Antibody variants against a Coprococcus DUF551 domain-containing protein

Target sequence: MSNGWIPTTERLPDQREFIESYVQSAYAAEFLVTIEGADKATTLYYSQTGVWFDEQREPYKVVAWMPLPERYKG

Starting antibody Fv: VH: QVQLVQSGAEVKKPGASVKVSCKASGYTSTNYTIHWVRQAPGQGLEWMGYISKDGVLASYHQNFKDRVTMTRDTSISTAYMELSRLRSDDTAVYYCARIHYNPLTNPRTTIWGQGTTVTVSS VL: DIVMSQSPSSLSASVGDRVTITCKSSQSLFNSDFNDNRLAWYQQKPGKSPKLLIYWASNRASGVPDRFSGSGSGTDFTLTISSLQPEDFATYYCQQSFPPHTFGQGTKLEIK

Predicted complex (target, then binder):
Amino acid sequence: MSNGWIPTTERLPDQREFIESYVQSAYAAEFLVTIEGADKATTLYYSQTGVWFDEQREPYKVVAWMPLPERYKG
Amino acid sequence: QVQLVQSGAEVKKPGASVKVSCKASGYTSTNYTIHWVRQAPGQGLEWMGYISKDGVLASYHQNFKDRVTMTRDTSISTAYMELSRLRSDDTAVYYCARIHYNPLTNPRTTIWGQGTTVTVSS
Amino acid sequence: DIVMSQSPSSLSASVGDRVTITCKSSQSLFNSDFNDNRLAWYQQKPGKSPKLLIYWASNRASGVPDRFSGSGSGTDFTLTISSLQPEDFATYYCQQSFPPHTFGQGTKLEIK
Repeated sequence: MSNGWIPTTERLPDQREFIESYVQSAYAAEFLVTIEGADKATTLYYSQTGVWFDEQREPYKVVAWMPLPERYKG
Repeated sequence: QVQLVQSGAEVKKPGASVKVSCKASGYTSTNYTIHWVRQAPGQGLEWMGYISKDGVLASYHQNFKDRVTMTRDTSISTAYMELSRLRSDDTAVYYCARIHYNPLTNPRTTIWGQGTTVTVSS
Repeated sequence: DIVMSQSPSSLSASVGDRVTITCKSSQSLFNSDFNDNRLAWYQQKPGKSPKLLIYWASNRASGVPDRFSGSGSGTDFTLTISSLQPEDFATYYCQQSFPPHTFGQGTKLEIK
């Protein structure tokens, strides 16, 4: 079972997914990711040029991603 | 206001370990990367590594990777740097630092801890 | 490691002078993914933590006076203080932010 994770070897975010997940202050999309070698999931930005990066523009190797869930609504 | 408050000065013998803490205050989110930088007496700044947001990945400069561990405990907003097998040339001031910015206005700065002096002498 | 070389190692200047400090990297700091140069300038006063002045080569950090400016691209970078003030007595460092991050050796600015 994938449990919603998309391996980067299968596919990367497309334009629709990028637009739907866009964060204006970062000029990039934001996704839930698994970084290569990490024990826990986290979030990273995904640039229009296909780079996964943090708030300091440090790049990371991502092995899987998925859209962030909607905020809790009650 | 966001502040980084580091643990107090340490005096160690060669071969010992030191663990420096860096506690964030004034902010509820710990979703940021913490860098560690040291400065030997009369010397320049030397980058040691970072611990990523949420503590999921640490990345170390090659000179320290065998002796350093960087961790964080997000429940108390605290990052740690532990350096083992200390030598006299590890005598330095150790700093933690992070980026800070208002996402609405987006001018950036860095926030640095006050520094922790570690003295290694026999 | 990317080597960062600063020039000069030290200088003395008077209040009101225009001061220029240079920084040269052993390889290009241009990042085509963001169209930025991964170069920062820090100020450090004796006994104090460093303070960010300039990020991504030319952007002034929050709260930094207009007299500080950064320029350059690729391998050659410059910090300029347009009218030196007494509080600008400090050591200045450039830093590149491709992992592993590295700093220049510093430039000590003394006010006459």

The site on this DUF551 protein includes helical residues Q24 to A26, neighboring Y27, I35, A38, K40 to T43, V51, F53 and a charged loop from D54 to Y60. Antibody residues are marked HC (heavy chain) or LC (light chain) and numbered sequentially along each chain; unmarked residues are the target's. All structures and binding effects here come from computation, not measurement. Each mutant is built on and compared with the template, the best design so far.

What does HC L57K do in CDR-H2? Predicted binding is weaker. The edit trades a hydrophobic side chain for a charged one, but neither the start nor the mutant docks reliably, so contacts cannot explain the result.

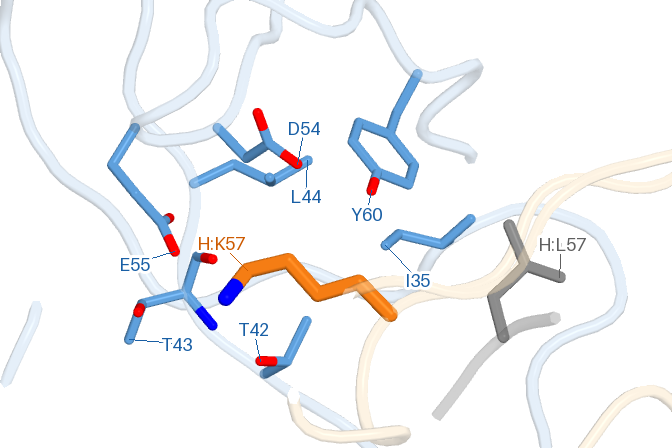
HC L57K near target I35, T42 and Y60, with the old side chain gray, the new one orange and target residues blue. In every panel, a dashed line is a polar contact in that particular model; the discussion ignores those that don't recur across predictions.

How does HC R108L fare in CDR-H3? It underperforms in silico, and the start remains the template. Leucine removes a positive charge, but the complex is still too uncertain to show why that matters.

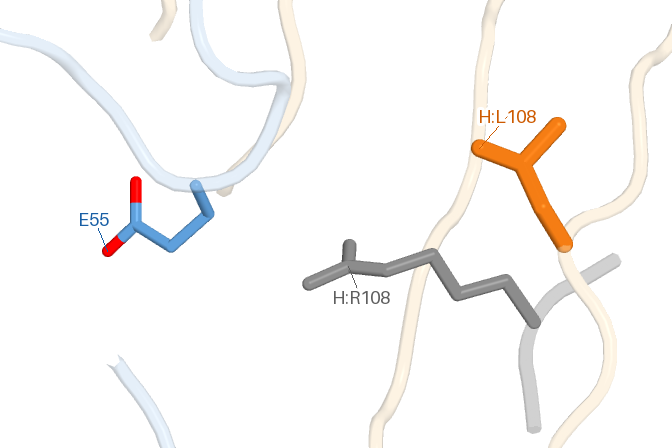
HC R108L beside target E55.

What about HC Y32R in CDR-H1? This mutant is expected to be a stronger binder and becomes the template. The antibody now takes a defined position, with HC R32 resting against E55. A positive side chain plausibly suits this acidic loop, although no salt bridge appears.

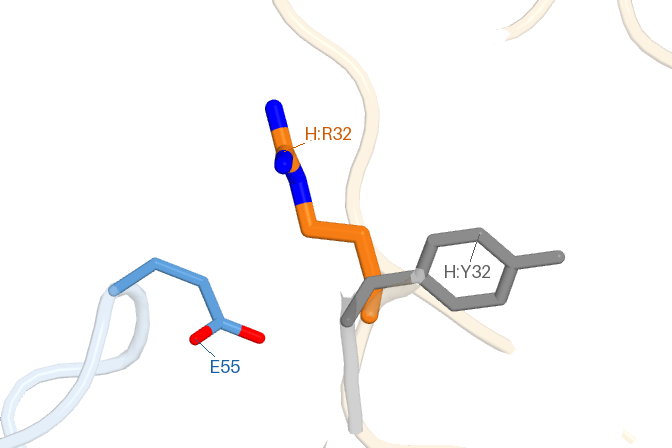
HC Y32R beside target E55.

What happens when HC R108L is paired with LC D33Y in CDR-L1? The pair outperforms in silico, and both edits are kept. The LC aspartate touches V51, whereas tyrosine also reaches P59, a hydrophobic patch that should suit a ring. HC L108 gives up arginine's hydrogen bond to the E55 backbone and only grazes Q56.

Elsewhere, HC T33 trades hydrogen bonding with D54 and Q56 for E55, HC Y50 leaves E58, and HC Y101 gains a backbone-to-backbone hydrogen bond with E55 and contact with R57. Neither edit can take sole credit, since the earlier HC R108L mutant uses a different template.

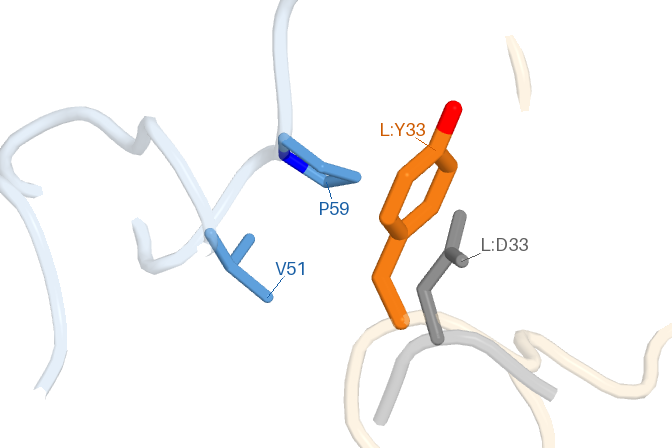
LC D33Y with target V51 and P59, the old binder overlaid on the new pose.

How does LC Y33V compare? Predicted binding is far weaker, so tyrosine stays. Valine still meets V51 and P59, leaving no lost partner to explain the drop. The larger ring may simply cover the patch more fully.

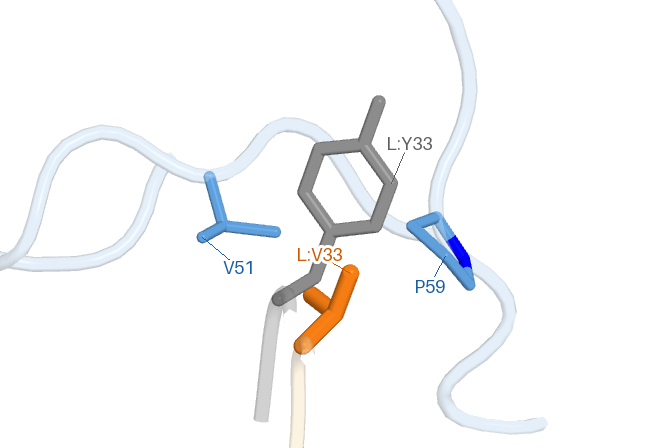
LC Y33V with target V51 and P59.

What comes of HC I99V in CDR-H3? The edit is predicted to be helpful and joins the template. Both side chains lie against Q56, so the contacts offer no clear reason. Valine, shorter by a carbon, may fit more comfortably.

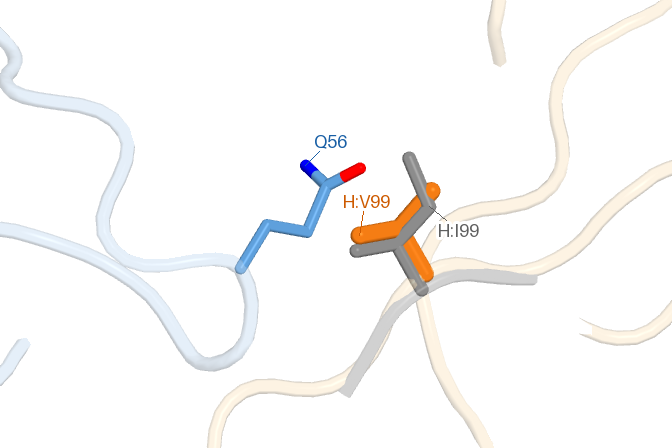
HC I99V beside target Q56.

What if HC R32Y restores the starting tyrosine? The mutant is far less likely to bind, by the model. With arginine gone from its place against E55, the antibody no longer docks reliably. This mirrors the forward edit and supports keeping HC R32.

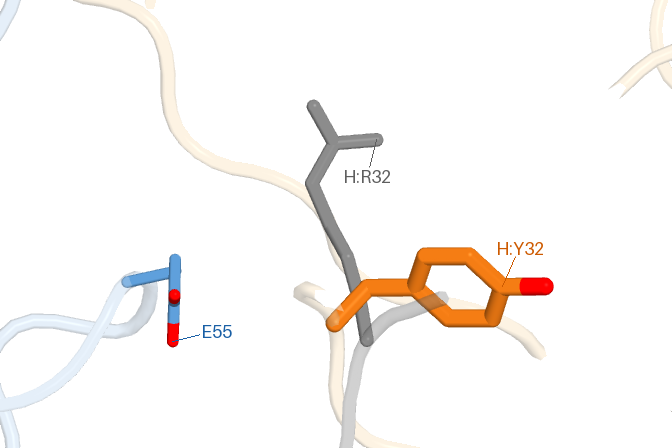
HC R32Y beside target E55.

What is the effect of LC D36W in CDR-L1? It is predicted to be very harmful. The aspartate only brushes R57, yet tryptophan leaves no dependable binding arrangement. Losing a negative charge near that arginine, adding bulk, or both could be responsible.

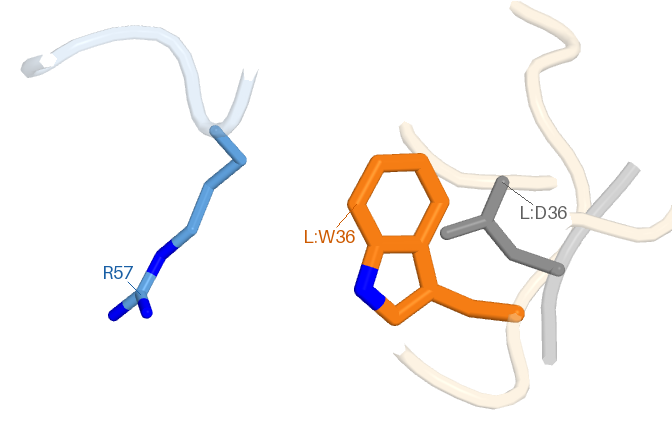
LC D36W beside target R57.

And LC H101W in CDR-L3? Predicted binding is about the same, and the template keeps histidine. Neither side chain holds a lasting contact with the target, which may explain the tolerance. HC Y101 gains a hydrogen bond to R57 without evident benefit.

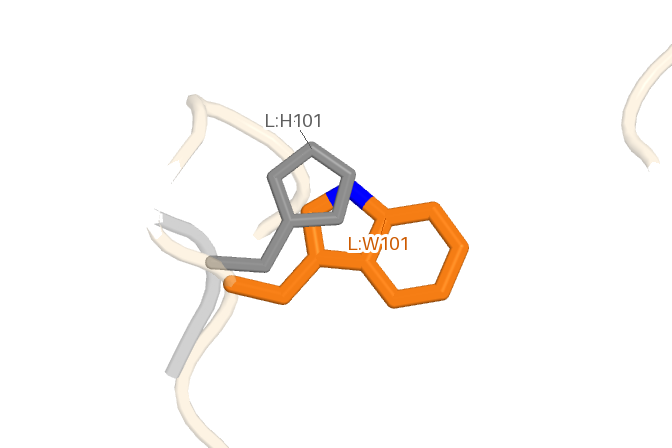
LC H101W, with no target residue close enough to draw.

How does HC T33N fare in CDR-H1? It is expected to be a much weaker binder. Threonine hydrogen-bonds to E55 through both backbone and side chain while nestling against Q56; with asparagine, the docking becomes uncertain. Asparagine is also polar, so threonine's particular shape and reach probably matter.

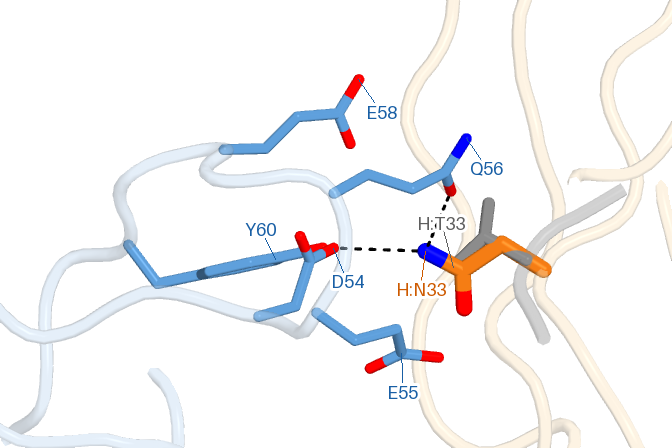
HC T33N with target D54, E55, Q56, E58 and Y60.

What does HC P103L do in CDR-H3? It underperforms in silico. Proline sits against A26 and Y27, whereas leucine meets S25. HC H100 loses E55, and HC Y101 loses its backbone bond to E55 and its contact with Q56, while LC R38 and LC P99 pick up R57 and E58, respectively. Proline's rigidity may hold the loop in a suitable shape.

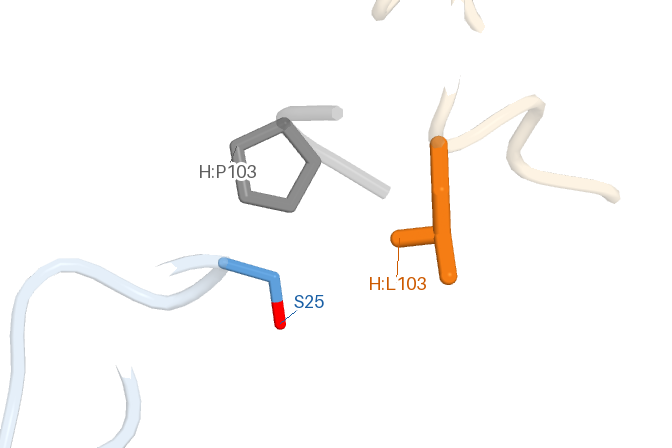
HC P103L beside target S25, the old binder overlaid on the new pose.

What about HC D54I in CDR-H2 together with HC L104Y in CDR-H3? Predicted binding is far weaker, and neither is kept. In the template, HC D54 hydrogen-bonds to T42 and HC L104 leans on S25 and Y27; the mutant cannot be placed reliably. Isoleucine's side chain cannot make that bond and tyrosine may crowd its neighbors, but their effects cannot be separated.

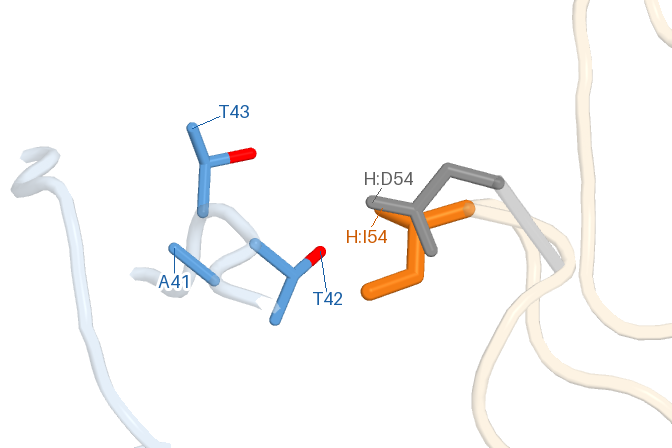
HC D54I with target A41, T42 and T43, the mutant overlaid on the template's pose.

What happens with HC T33K? By the model, this mutant is much less likely to bind. Lysine keeps the backbone bond to E55 and forms salt bridges with D54 and E58, but loses threonine's side-chain bond to E55 and its contact with Q56. LC R38 and LC P99 gain contacts, while HC H100 and HC Y101 suffer the same losses as with HC P103L. The long side chain may reach its acidic partners at the cost of unseating CDR-H3.

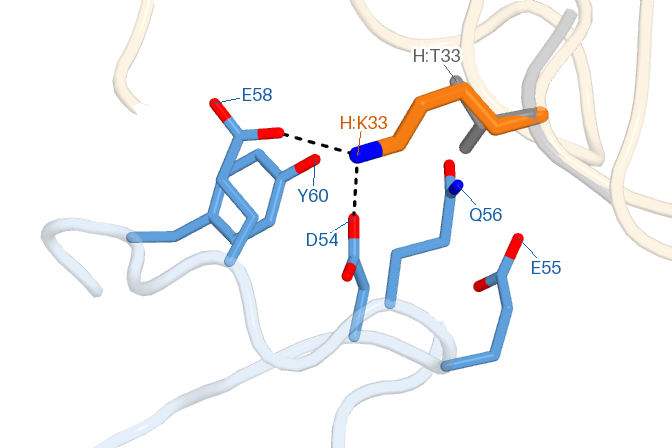
HC T33K with target D54, E55, Q56, E58 and Y60.

How does HC A58I in CDR-H2 compare? Predicted binding is stronger, and the edit enters the template. Neither residue steadily touches the target, so contacts do not explain the gain. The larger hydrophobic side chain might support the loop from within the antibody.

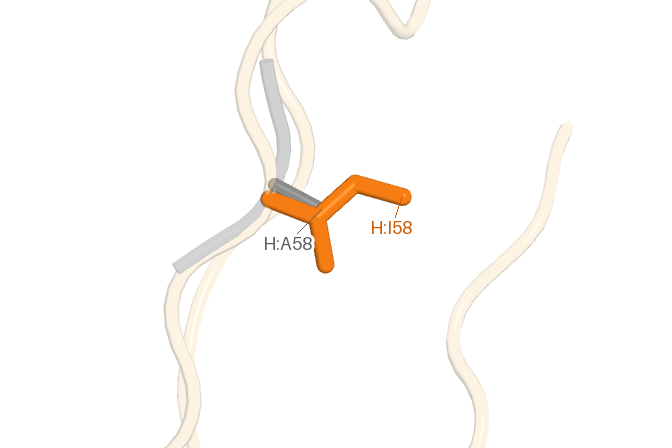
HC A58I, with no target residue close enough to draw.

What comes of combining HC R32K with LC W56E in CDR-L2? The pair greatly underperforms in silico and is dropped. Lysine keeps the positive charge but scarcely reaches E55. Glutamate replaces tryptophan's packing against R57 with a salt bridge, while the bridge that LC D36 makes to R57 in this template disappears. New contacts from HC P103 to S25 and LC P99 to E58 do not compensate. The acidic side chains may compete for R57, though either edit could cause the decline.

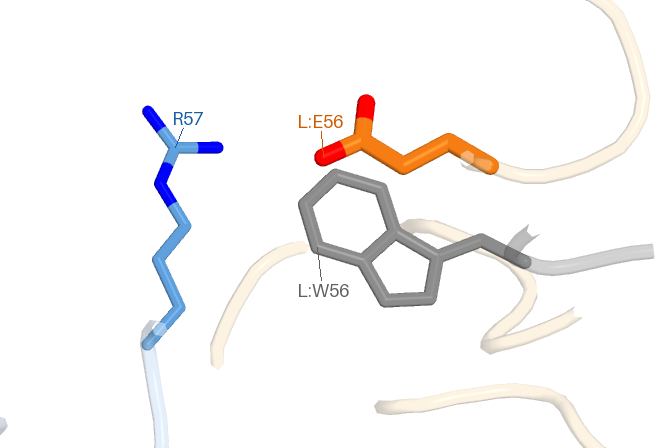
LC W56E beside target R57.

The best design carries HC Y32R, HC A58I, HC I99V, HC R108L and LC D33Y. It has a confidently modelled interface and is expected to be a far stronger binder than the start.

Its sequence: VH: QVQLVQSGAEVKKPGASVKVSCKASGYTSTNRTIHWVRQAPGQGLEWMGYISKDGVLISYHQNFKDRVTMTRDTSISTAYMELSRLRSDDTAVYYCARVHYNPLTNPLTTIWGQGTTVTVSS VL: DIVMSQSPSSLSASVGDRVTITCKSSQSLFNSYFNDNRLAWYQQKPGKSPKLLIYWASNRASGVPDRFSGSGSGTDFTLTISSLQPEDFATYYCQQSFPPHTFGQGTKLEIK

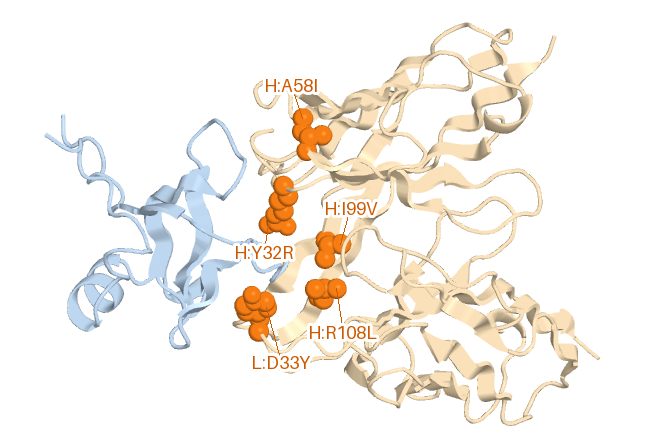
The final complex, with the target pale blue, the binder pale orange and side chains that differ from the start as orange spheres.

What, then, does this target want? The predictions favor a close fit around its E55 to P59 stretch: arginine at HC 32 and threonine at HC 33 against E55, a compact valine at HC 99 and hydrogen-bonding HC H35 at Q56, and the HC Y101 backbone paired with E55. They favor aromatic LC Y33 and LC F34 over V51 and P59, acidic LC D36 and aromatic LC W56 at R57, and basic LC R38 at E58.

Around that core, the favored design sets HC P103 and HC L104 against S25 to Y27, polar HC K53 and HC D54 at T43 and T42, and hydrophobic HC L57 against I35 and Y60, with isoleucine next door at HC 58. Several of these roles rest on modelled contacts or paired edits alone. The predictions argue against tyrosine at HC 32, longer side chains at HC 33, lysine at HC 57, leucine at HC 103, valine at LC 33 and tryptophan at LC 36, and against adding salt bridges at the expense of existing packing and hydrogen bonds.